Designing a nanobody against nitrogenase molybdenum-iron protein subunit beta

The target is nitrogenase molybdenum-iron protein subunit beta from Lacrimispora, possibly a single domain of it: MKNQKRKRVGARRKKEYSRREGLHRLLDLVLDINGINRRDHEITGNLPTAFFDFSGHTAAAHMRVYTSGWGSGQDHEWCCDVWEDGDINEAIKQLEKLKFDLRSGANEPT

The starting nanobody, numbered sequentially along its chain, is: QVQLVESGGGLVQPGGSLRLSCAASGSTFSINSMGWYRQAPGKQRELVAHINSAGYIYYADSVKGRFTISRDNAKNTVYLQMNSLKPEDTAVYYCNEAKSTIIFKGEVTTSSDNSWGQGTQVTVSS

Structure prediction before any mutation:
Amino acid sequence: MKNQKRKRVGARRKKEYSRREGLHRLLDLVLDINGINRRDHEITGNLPTAFFDFSGHTAAAHMRVYTSGWGSGQDHEWCCDVWEDGDINEAIKQLEKLKFDLRSGANEPT
Amino acid sequence: QVQLVESGGGLVQPGGSLRLSCAASGSTFSINSMGWYRQAPGKQRELVAHINSAGYIYYADSVKGRFTISRDNAKNTVYLQMNSLKPEDTAVYYCNEAKSTIIFKGEVTTSSDNSWGQGTQVTVSS
């Protein structure tokens, strides 16, 4: 009914992605979170670091996000695995939420 | 459909070790993302360890350094090596396969079409 119920920057709309479009969208989101330049704790500190992997054997997408930066001995806090017939639109929704939260919550917890 | 069969549970004294196995059947491509969960009496089921087909691993804080998840793709099997067992580890352990899995700060979201085994009892008692 009201697909555009708000006139905000980056107006939202409901979108269902095909599998291929969804994979492109997931990679775009990973790149938005990480940036396209090298992450190095000594240089970039606690900036979020994201990984994207596509398995050719299973056609699955795997993503990991170190929300407080990548470093020796640190674990990722967010991960997502999407199998060939998994819900790629839910994965996109969750990664979009993570991206938003990371930009809004620049003040890292601890 | 994916069928999951757990084995290796039992009774062990504190400080002991057990190795759980989860054999997946039904499709060689179904082993994409596998997890071990546990449920103690009166508690909610919780994630213990998770491994994807690329080998990325997540552990709950309560088991880090004591438990090791691994997979053998040739056998379609996922293992949980449990060392230095404590009474608090007593639970039914379940194997899970999900078509999509999201983990954030220990919170787990899975697709509704995931698969679970029947569980194997682990009891740590003197």
């Amino acid at each position: 009914m009201k697909n555009q119920k708000r006139k905000r920057v980056g107006a939202r709309r409901k979108k269902e992605y095909s599998r291929r479009e969804g994979l492109h969208r997931l990679l775009d989101l990973v790149l938005d979170i990480n940036g396209i330049n090298r992450r190095d704790h000594e240089i970039t500190g606690n900036l979020p670091t994201a990984f994207f992997d596509f398995s050719g054997h299973t056609a699955a997408a795997h993503m990991r996000v170190y929300t407080s930066g990548w470093g020796s001995g640190q674990d990722h806090e967010w991960c997502c695995d999407v199998w060939e017939d998994g819900d790629i639109n839910e994965a996109i929704k969750q990664l979009e939420k993570l991206k938003f939260d990371l930009r809004s919550g620049a003040n890292e917890p601890t | 459909q994916v069928q999951l069969v757990e084995s290796g549970g039992g009774l062990v004294q504190p400080g002991g070790s057990l190795r759980l196995s989860c054999a997946a059947s039904g499709s060689t491509f179904s082993i994409n993302s596998m997890g071990w969960y546990r449920q103690a009496p009166g508690k909610q089921r919780e994630l213990v360890a998770h491994i994807n087909s690329a080998g990325y691993i997540y552990y709950a804080d309560s088991v880090k350094g004591r438990f090791t998840i691994s997979r053998d793709n040739a056998k379609n099997t996922v293992y949980l090596q449990m060392n230095s067992l404590k009474p608090e580890d007593t639970a039914v352990y379940y194997c899970n396969e999900a078509k999509s899995t999201i983990i954030f700060k220990g919170e787990v979201t899975t697709s509704s079409d995931n698969s679970w085994g029947q569980g194997t009892q682990v009891t740590v008692s003197s």

Every structure and binding outcome here is a computational prediction, and none has been measured.

What is the expected effect of I31S+T101I on the starting design? Result: probably improved binding. In CDR1, Ile31 only grazes the target's Trp83, whereas Ser31 rests against both Trp83 and Thr58, although the binder's Asn32 loses touch with Trp83. In CDR3, Ile101 keeps threonine's backbone hydrogen bond to the target's Asp81 and adds packing against it. Either substitution could be responsible. Both are kept in the parent, the best design so far, on which the next trial builds.

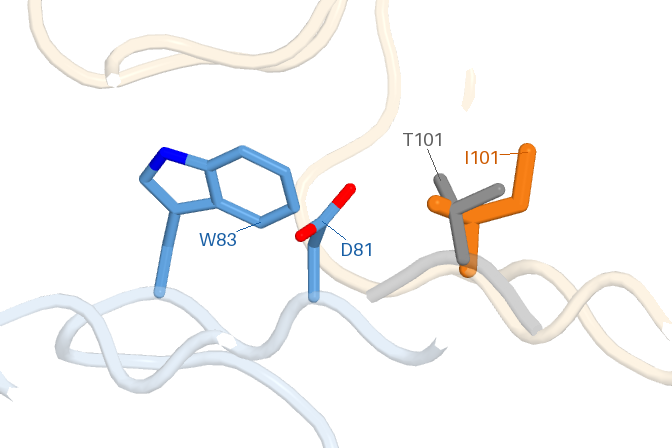
T101I beside the target's Asp81 and Trp83, with the old side chain gray, the new one orange and target residues blue. Throughout, dashed lines are the polar contacts of just the one model drawn; the description keeps to bonds found in a majority of the models.

True or false: relative to the parent, S100Y+F104I would favor binding. Result: false; predicted binding is far worse. In the parent's CDR3, Ser100 touches the target's Val82, and Phe104 lies against its Glu77 and Trp78. The variant cannot be placed reliably on the target. Tyrosine may be too bulky at 100, but the two effects cannot be separated.

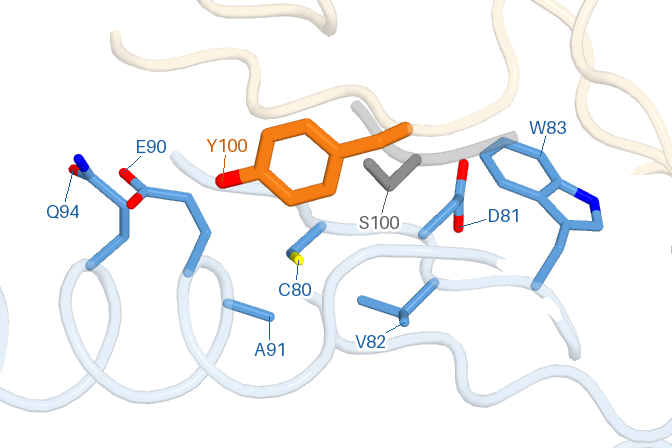
S100Y near the target's Val82, Glu90, Ala91 and Gln94.

Does A54R tend to improve or spoil predicted binding? Result: it tends to spoil it. Ala54 in CDR2 nestles against the target's His62, while arginine forms a salt bridge with the target's Asp53 instead. An exposed charge pair may not repay the cost of restraining a long side chain and giving up a snug contact.

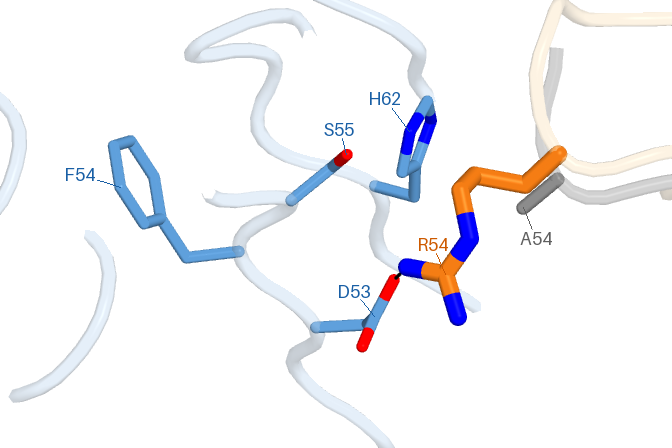
A54R with the target's Asp53 and His62.

Is I102L+S112F predicted to be better, worse or a tie? Result: worse, by a wide margin. Both positions are in CDR3. Ile102 fits among the target's Trp78, Cys80 and Gln94, while Ser112 just brushes its Asp87. No dependable complex emerges for the variant. Leucine suits a strand less well than isoleucine, and phenylalanine adds considerable bulk, so either may be at fault.

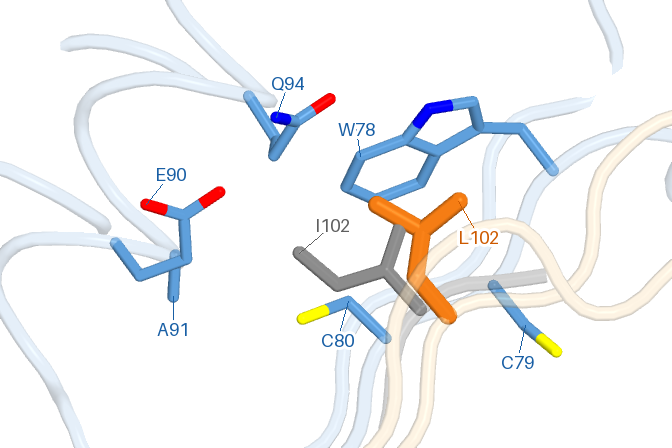
I102L among the target's Trp78, Cys80 and Gln94.

Before S33V goes on an order sheet, is it expected to hurt binding? Result: yes, predicted binding suffers. Ser33 in CDR1 hydrogen-bonds to the target's Asp81 and touches its Trp83. With valine, the binding arrangement becomes uncertain. Valine presumably gives up the hydroxyl without offering enough in return.

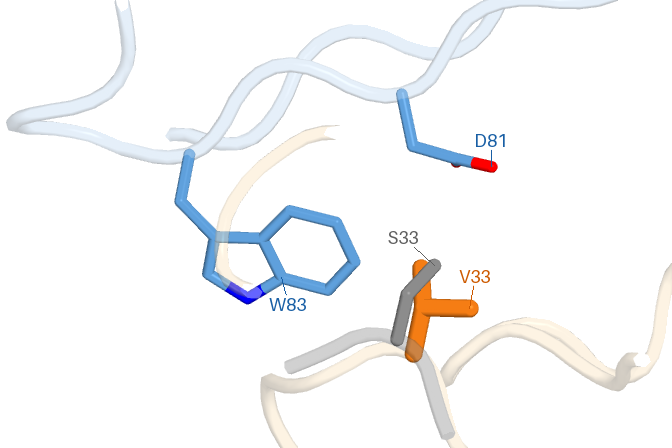
S33V beside the target's Asp81 and Trp83.

What binding outcome is expected from Y56F? Result: probably little change. Either ring at this CDR2 position leans against the target's Arg64, which suggests that the hydroxyl contributes little. The parent keeps Tyr56.

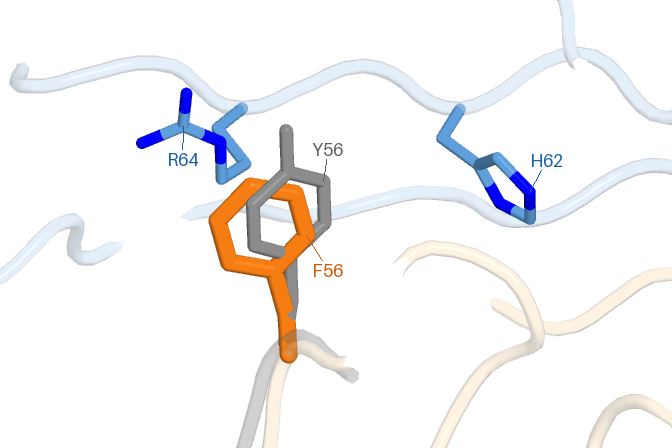
Y56F near the target's His62 and Arg64.

True or false: K99E would bind better than the parent. Result: false; it is predicted to weaken binding. Lys99 in CDR3 makes a backbone hydrogen bond with the target's Trp83 and a salt bridge with its Asp85. The glutamate variant has no reliable placement, plausibly because attraction to Asp85 turns into repulsion.

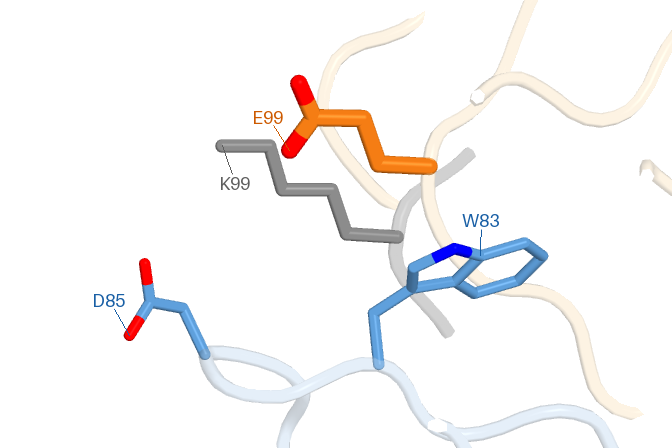
K99E beside the target's Trp83 and Asp85.

Would S33G+F104L tend to help or harm binding? Result: it is predicted to harm it. Glycine removes the Ser33 side chain that bonds to the target's Asp81, and leucine replaces the ring lying against its Glu77 and Trp78. The modelled complex is too uncertain to show new contacts, and neither substitution can be singled out.

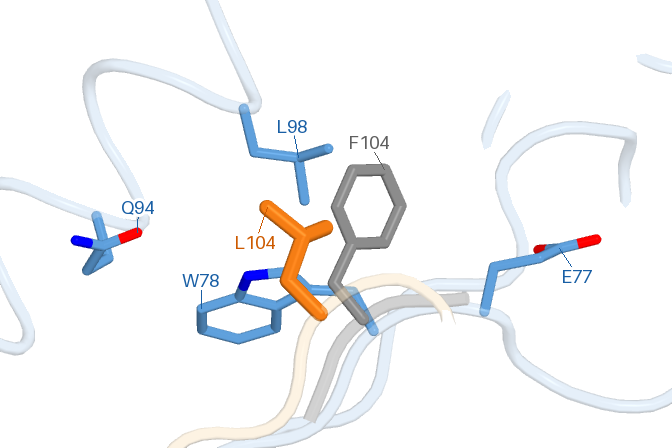
F104L near the target's Glu77, Trp78 and Leu98.

Which tag fits the prediction for S100T: better, worse or tie? Result: better. Threonine keeps serine's contact with the target's Val82, and also meets its Asp87 and hydrogen-bonds to that residue's backbone. The extra methyl group may hold the hydroxyl in a useful orientation. Elsewhere, the binder's Asn32 regains the target's Trp83, and its Thr109 reaches Glu90 and Gln94 on the target's helix. S100T joins the parent.

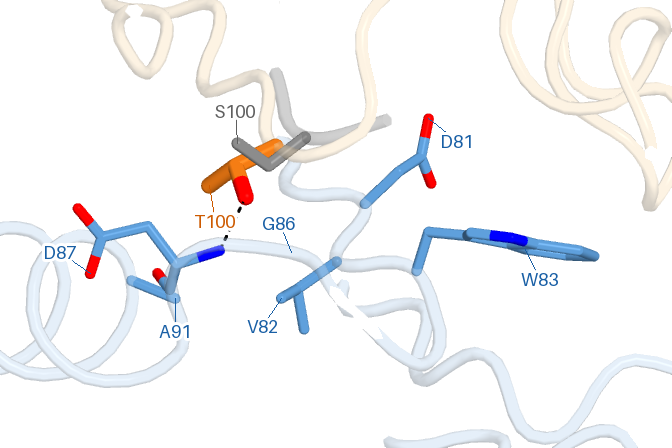
S100T with the target's Val82, Gly86 and Asp87.

Is N32H expected to cost any binding? Result: no, it is essentially neutral in the prediction. Histidine at this CDR1 position preserves asparagine's contact with the target's Trp83 and adds a hydrogen bond to its Asp85. That bond may merely replace one with water. Asn32 stays.

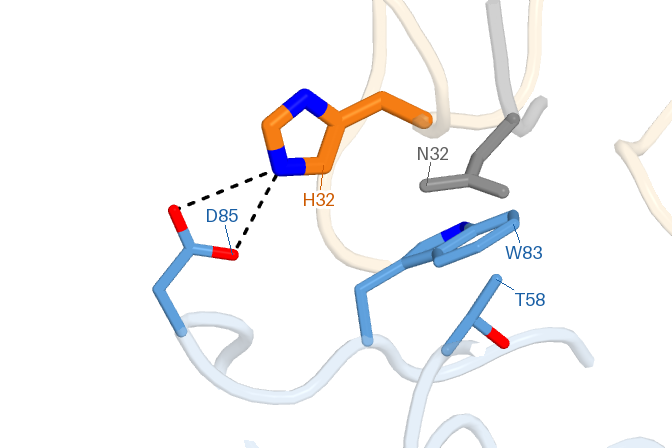
N32H near the target's Thr58, Trp83 and Asp85.

What should we expect from F104H? Result: probably unchanged binding. Phe104 touches the target's Glu77, Trp78 and Leu98, whereas histidine retains only Trp78. A flat ring against the tryptophan may be the part that matters most. The parent keeps Phe104.

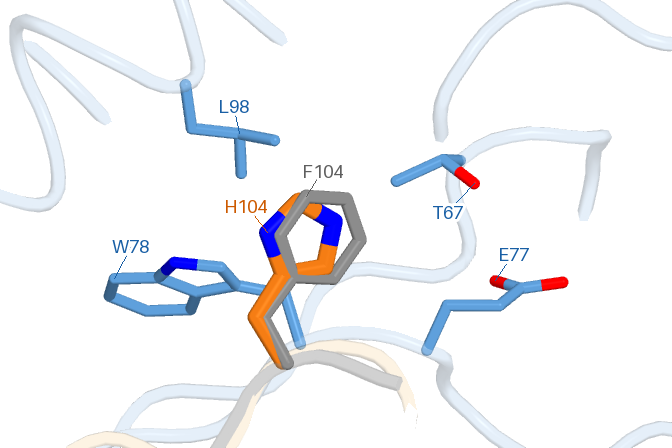
F104H with the target's Glu77, Trp78 and Leu98.

True or false: F29M+I103F would improve on the parent. Result: false; predicted binding declines. Neither residue at CDR1 position 29 makes a lasting target contact. In CDR3, Phe103 lies against the target's Cys79 and bonds to its backbone, just as isoleucine does. The contacts do not explain the decline.

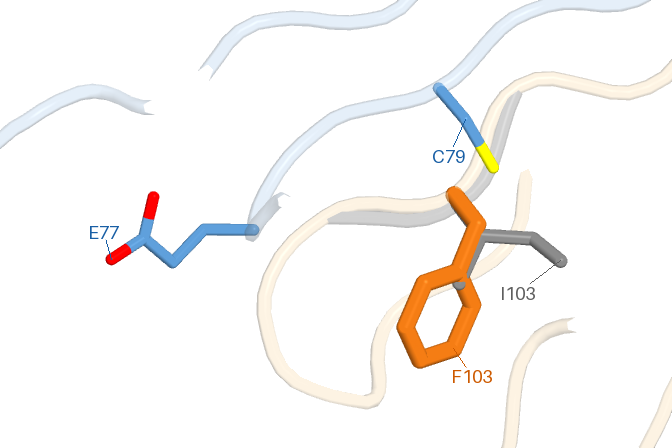
I103F near the target's Glu77 and Cys79.

Does I103V+D113Y tend to strengthen or weaken predicted binding? Result: it tends to weaken it. Val103 keeps both interactions with the target's Cys79, while Tyr113 in CDR3 loses aspartate's faint contact with the target's Asp85 and Gly86. The binder's Thr110 gains the target's Glu90, but Thr100 loses its packing with Val82 and Asp87, and Phe104 leaves Leu98. Either substitution may have shifted CDR3.

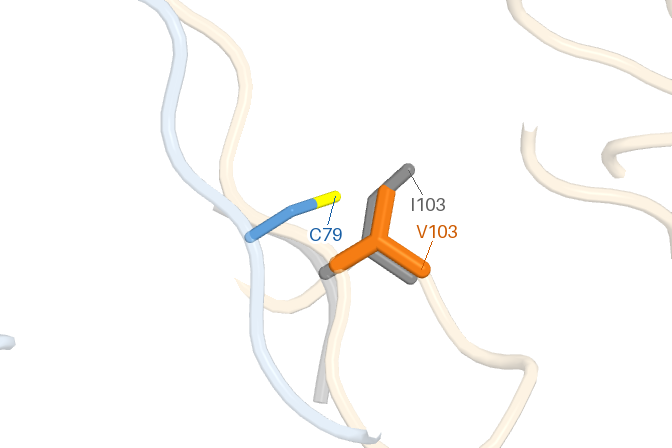
I103V beside the target's Cys79.

Better, worse or tie: how is T100N+T109L predicted to fare? Result: worse. Asn100 touches the target's Gly86 but gives up threonine's contacts with Val82 and Asp87, including the hydrogen bond. Also in CDR3, Leu109 only skims the target's Trp78 and Gln94, where threonine sits against Glu90 and Gln94. The binder's Thr110 picks up Glu90, apparently too little to offset losses at both positions.

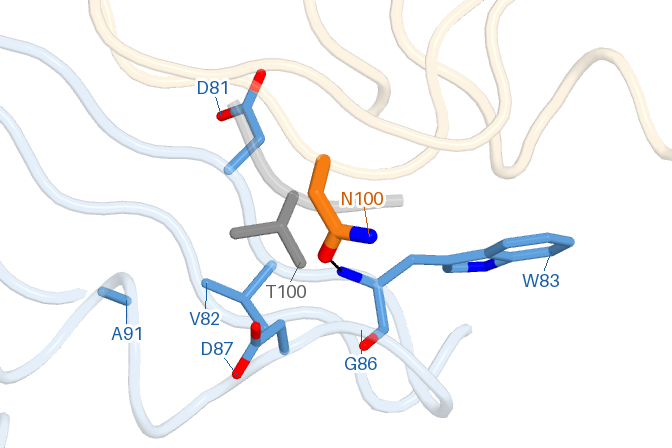
T100N near the target's Val82, Gly86 and Asp87.

Before ordering K99V+D113I, should we expect it to hurt binding? Result: yes, predicted binding falls. Val99 keeps the backbone bond to the target's Trp83 and touches Gly86, but loses the Asp85 salt bridge and the packing against Trp83 and Asp85. Ile113 finds no stable partner. The binder's Thr100, Phe104 and Thr109 also shed contacts, while its Thr110 gains one. The missing charge is a plausible cause, although D113I may contribute.

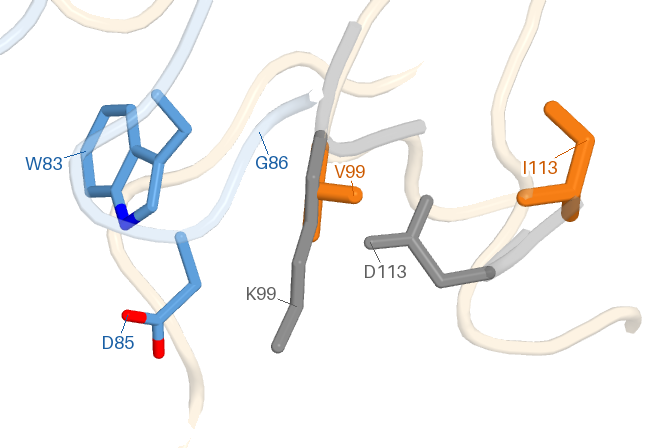
K99V+D113I near the target's Trp83, Asp85 and Gly86.

What is the expected binding outcome of S33F? Result: probably improved binding. Phenylalanine gives up serine's hydrogen bond to the target's Asp81 but spreads across its Ala60, His62, Asp81, Val82 and Trp83. The binder's Thr100 loses contact with Val82. The ring seems to cover enough surface to outweigh the lost bond, which the smaller valine apparently could not do. S33F is kept.

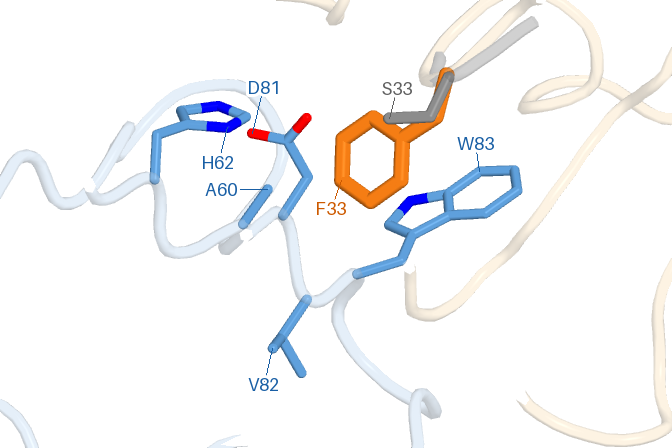
S33F among the target's Ala60, His62, Asp81, Val82 and Trp83.

The best design carries I31S+S33F+S100T+T101I and is predicted to bind far better than the start, with moderate confidence in its interface. Its sequence is: QVQLVESGGGLVQPGGSLRLSCAASGSTFSSNFMGWYRQAPGKQRELVAHINSAGYIYYADSVKGRFTISRDNAKNTVYLQMNSLKPEDTAVYYCNEAKTIIIFKGEVTTSSDNSWGQGTQVTVSS

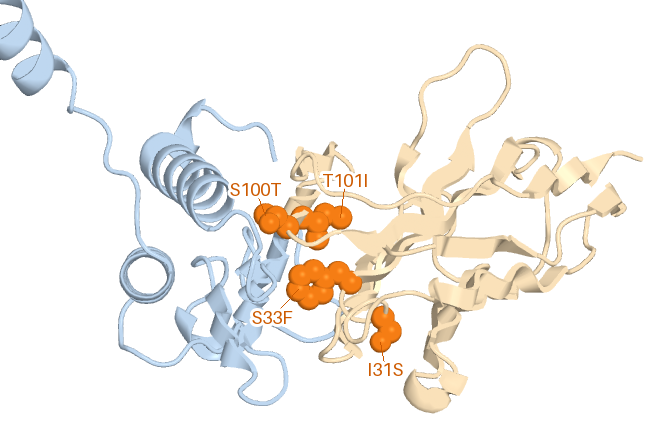
The final complex, with the target pale blue, the binder pale orange and side chains that differ from the start as orange spheres.

The predictions favor a CDR3 that runs along the target's strand, with the backbones of binder residues 99, 101, 103 and 105 bonded to the target's Trp83, Asp81, Cys79 and Glu77, respectively. They favor a positive charge at 99 facing the target's Asp85, and a compact threonine at 100 bonded to the backbone of its Asp87. The best design has isoleucines at 101 to 103, with Ile102 between the target's strand and helix. A ring at 104, either phenylalanine or histidine, suits the target's Trp78.

Outside CDR3, the predictions favor phenylalanine at 33 to cover the target's patch from Ala60 and His62 to Trp83, and accept tyrosine or phenylalanine at 56 against its Arg64. The binder's His50 and Asn52 hydrogen-bond to the target's Asp81, and framework Lys64 pairs with its Asp75, although these positions are untested.

The predictions disfavor glutamate at 99, arginine at 54 and valine at 33. Changes at 102, 103, 109, 112 and 113, and tyrosine or asparagine at 100, appear only in losing pairs, so their individual costs remain uncertain. An added salt bridge or hydrogen bond is not in itself enough to improve predicted binding to this target.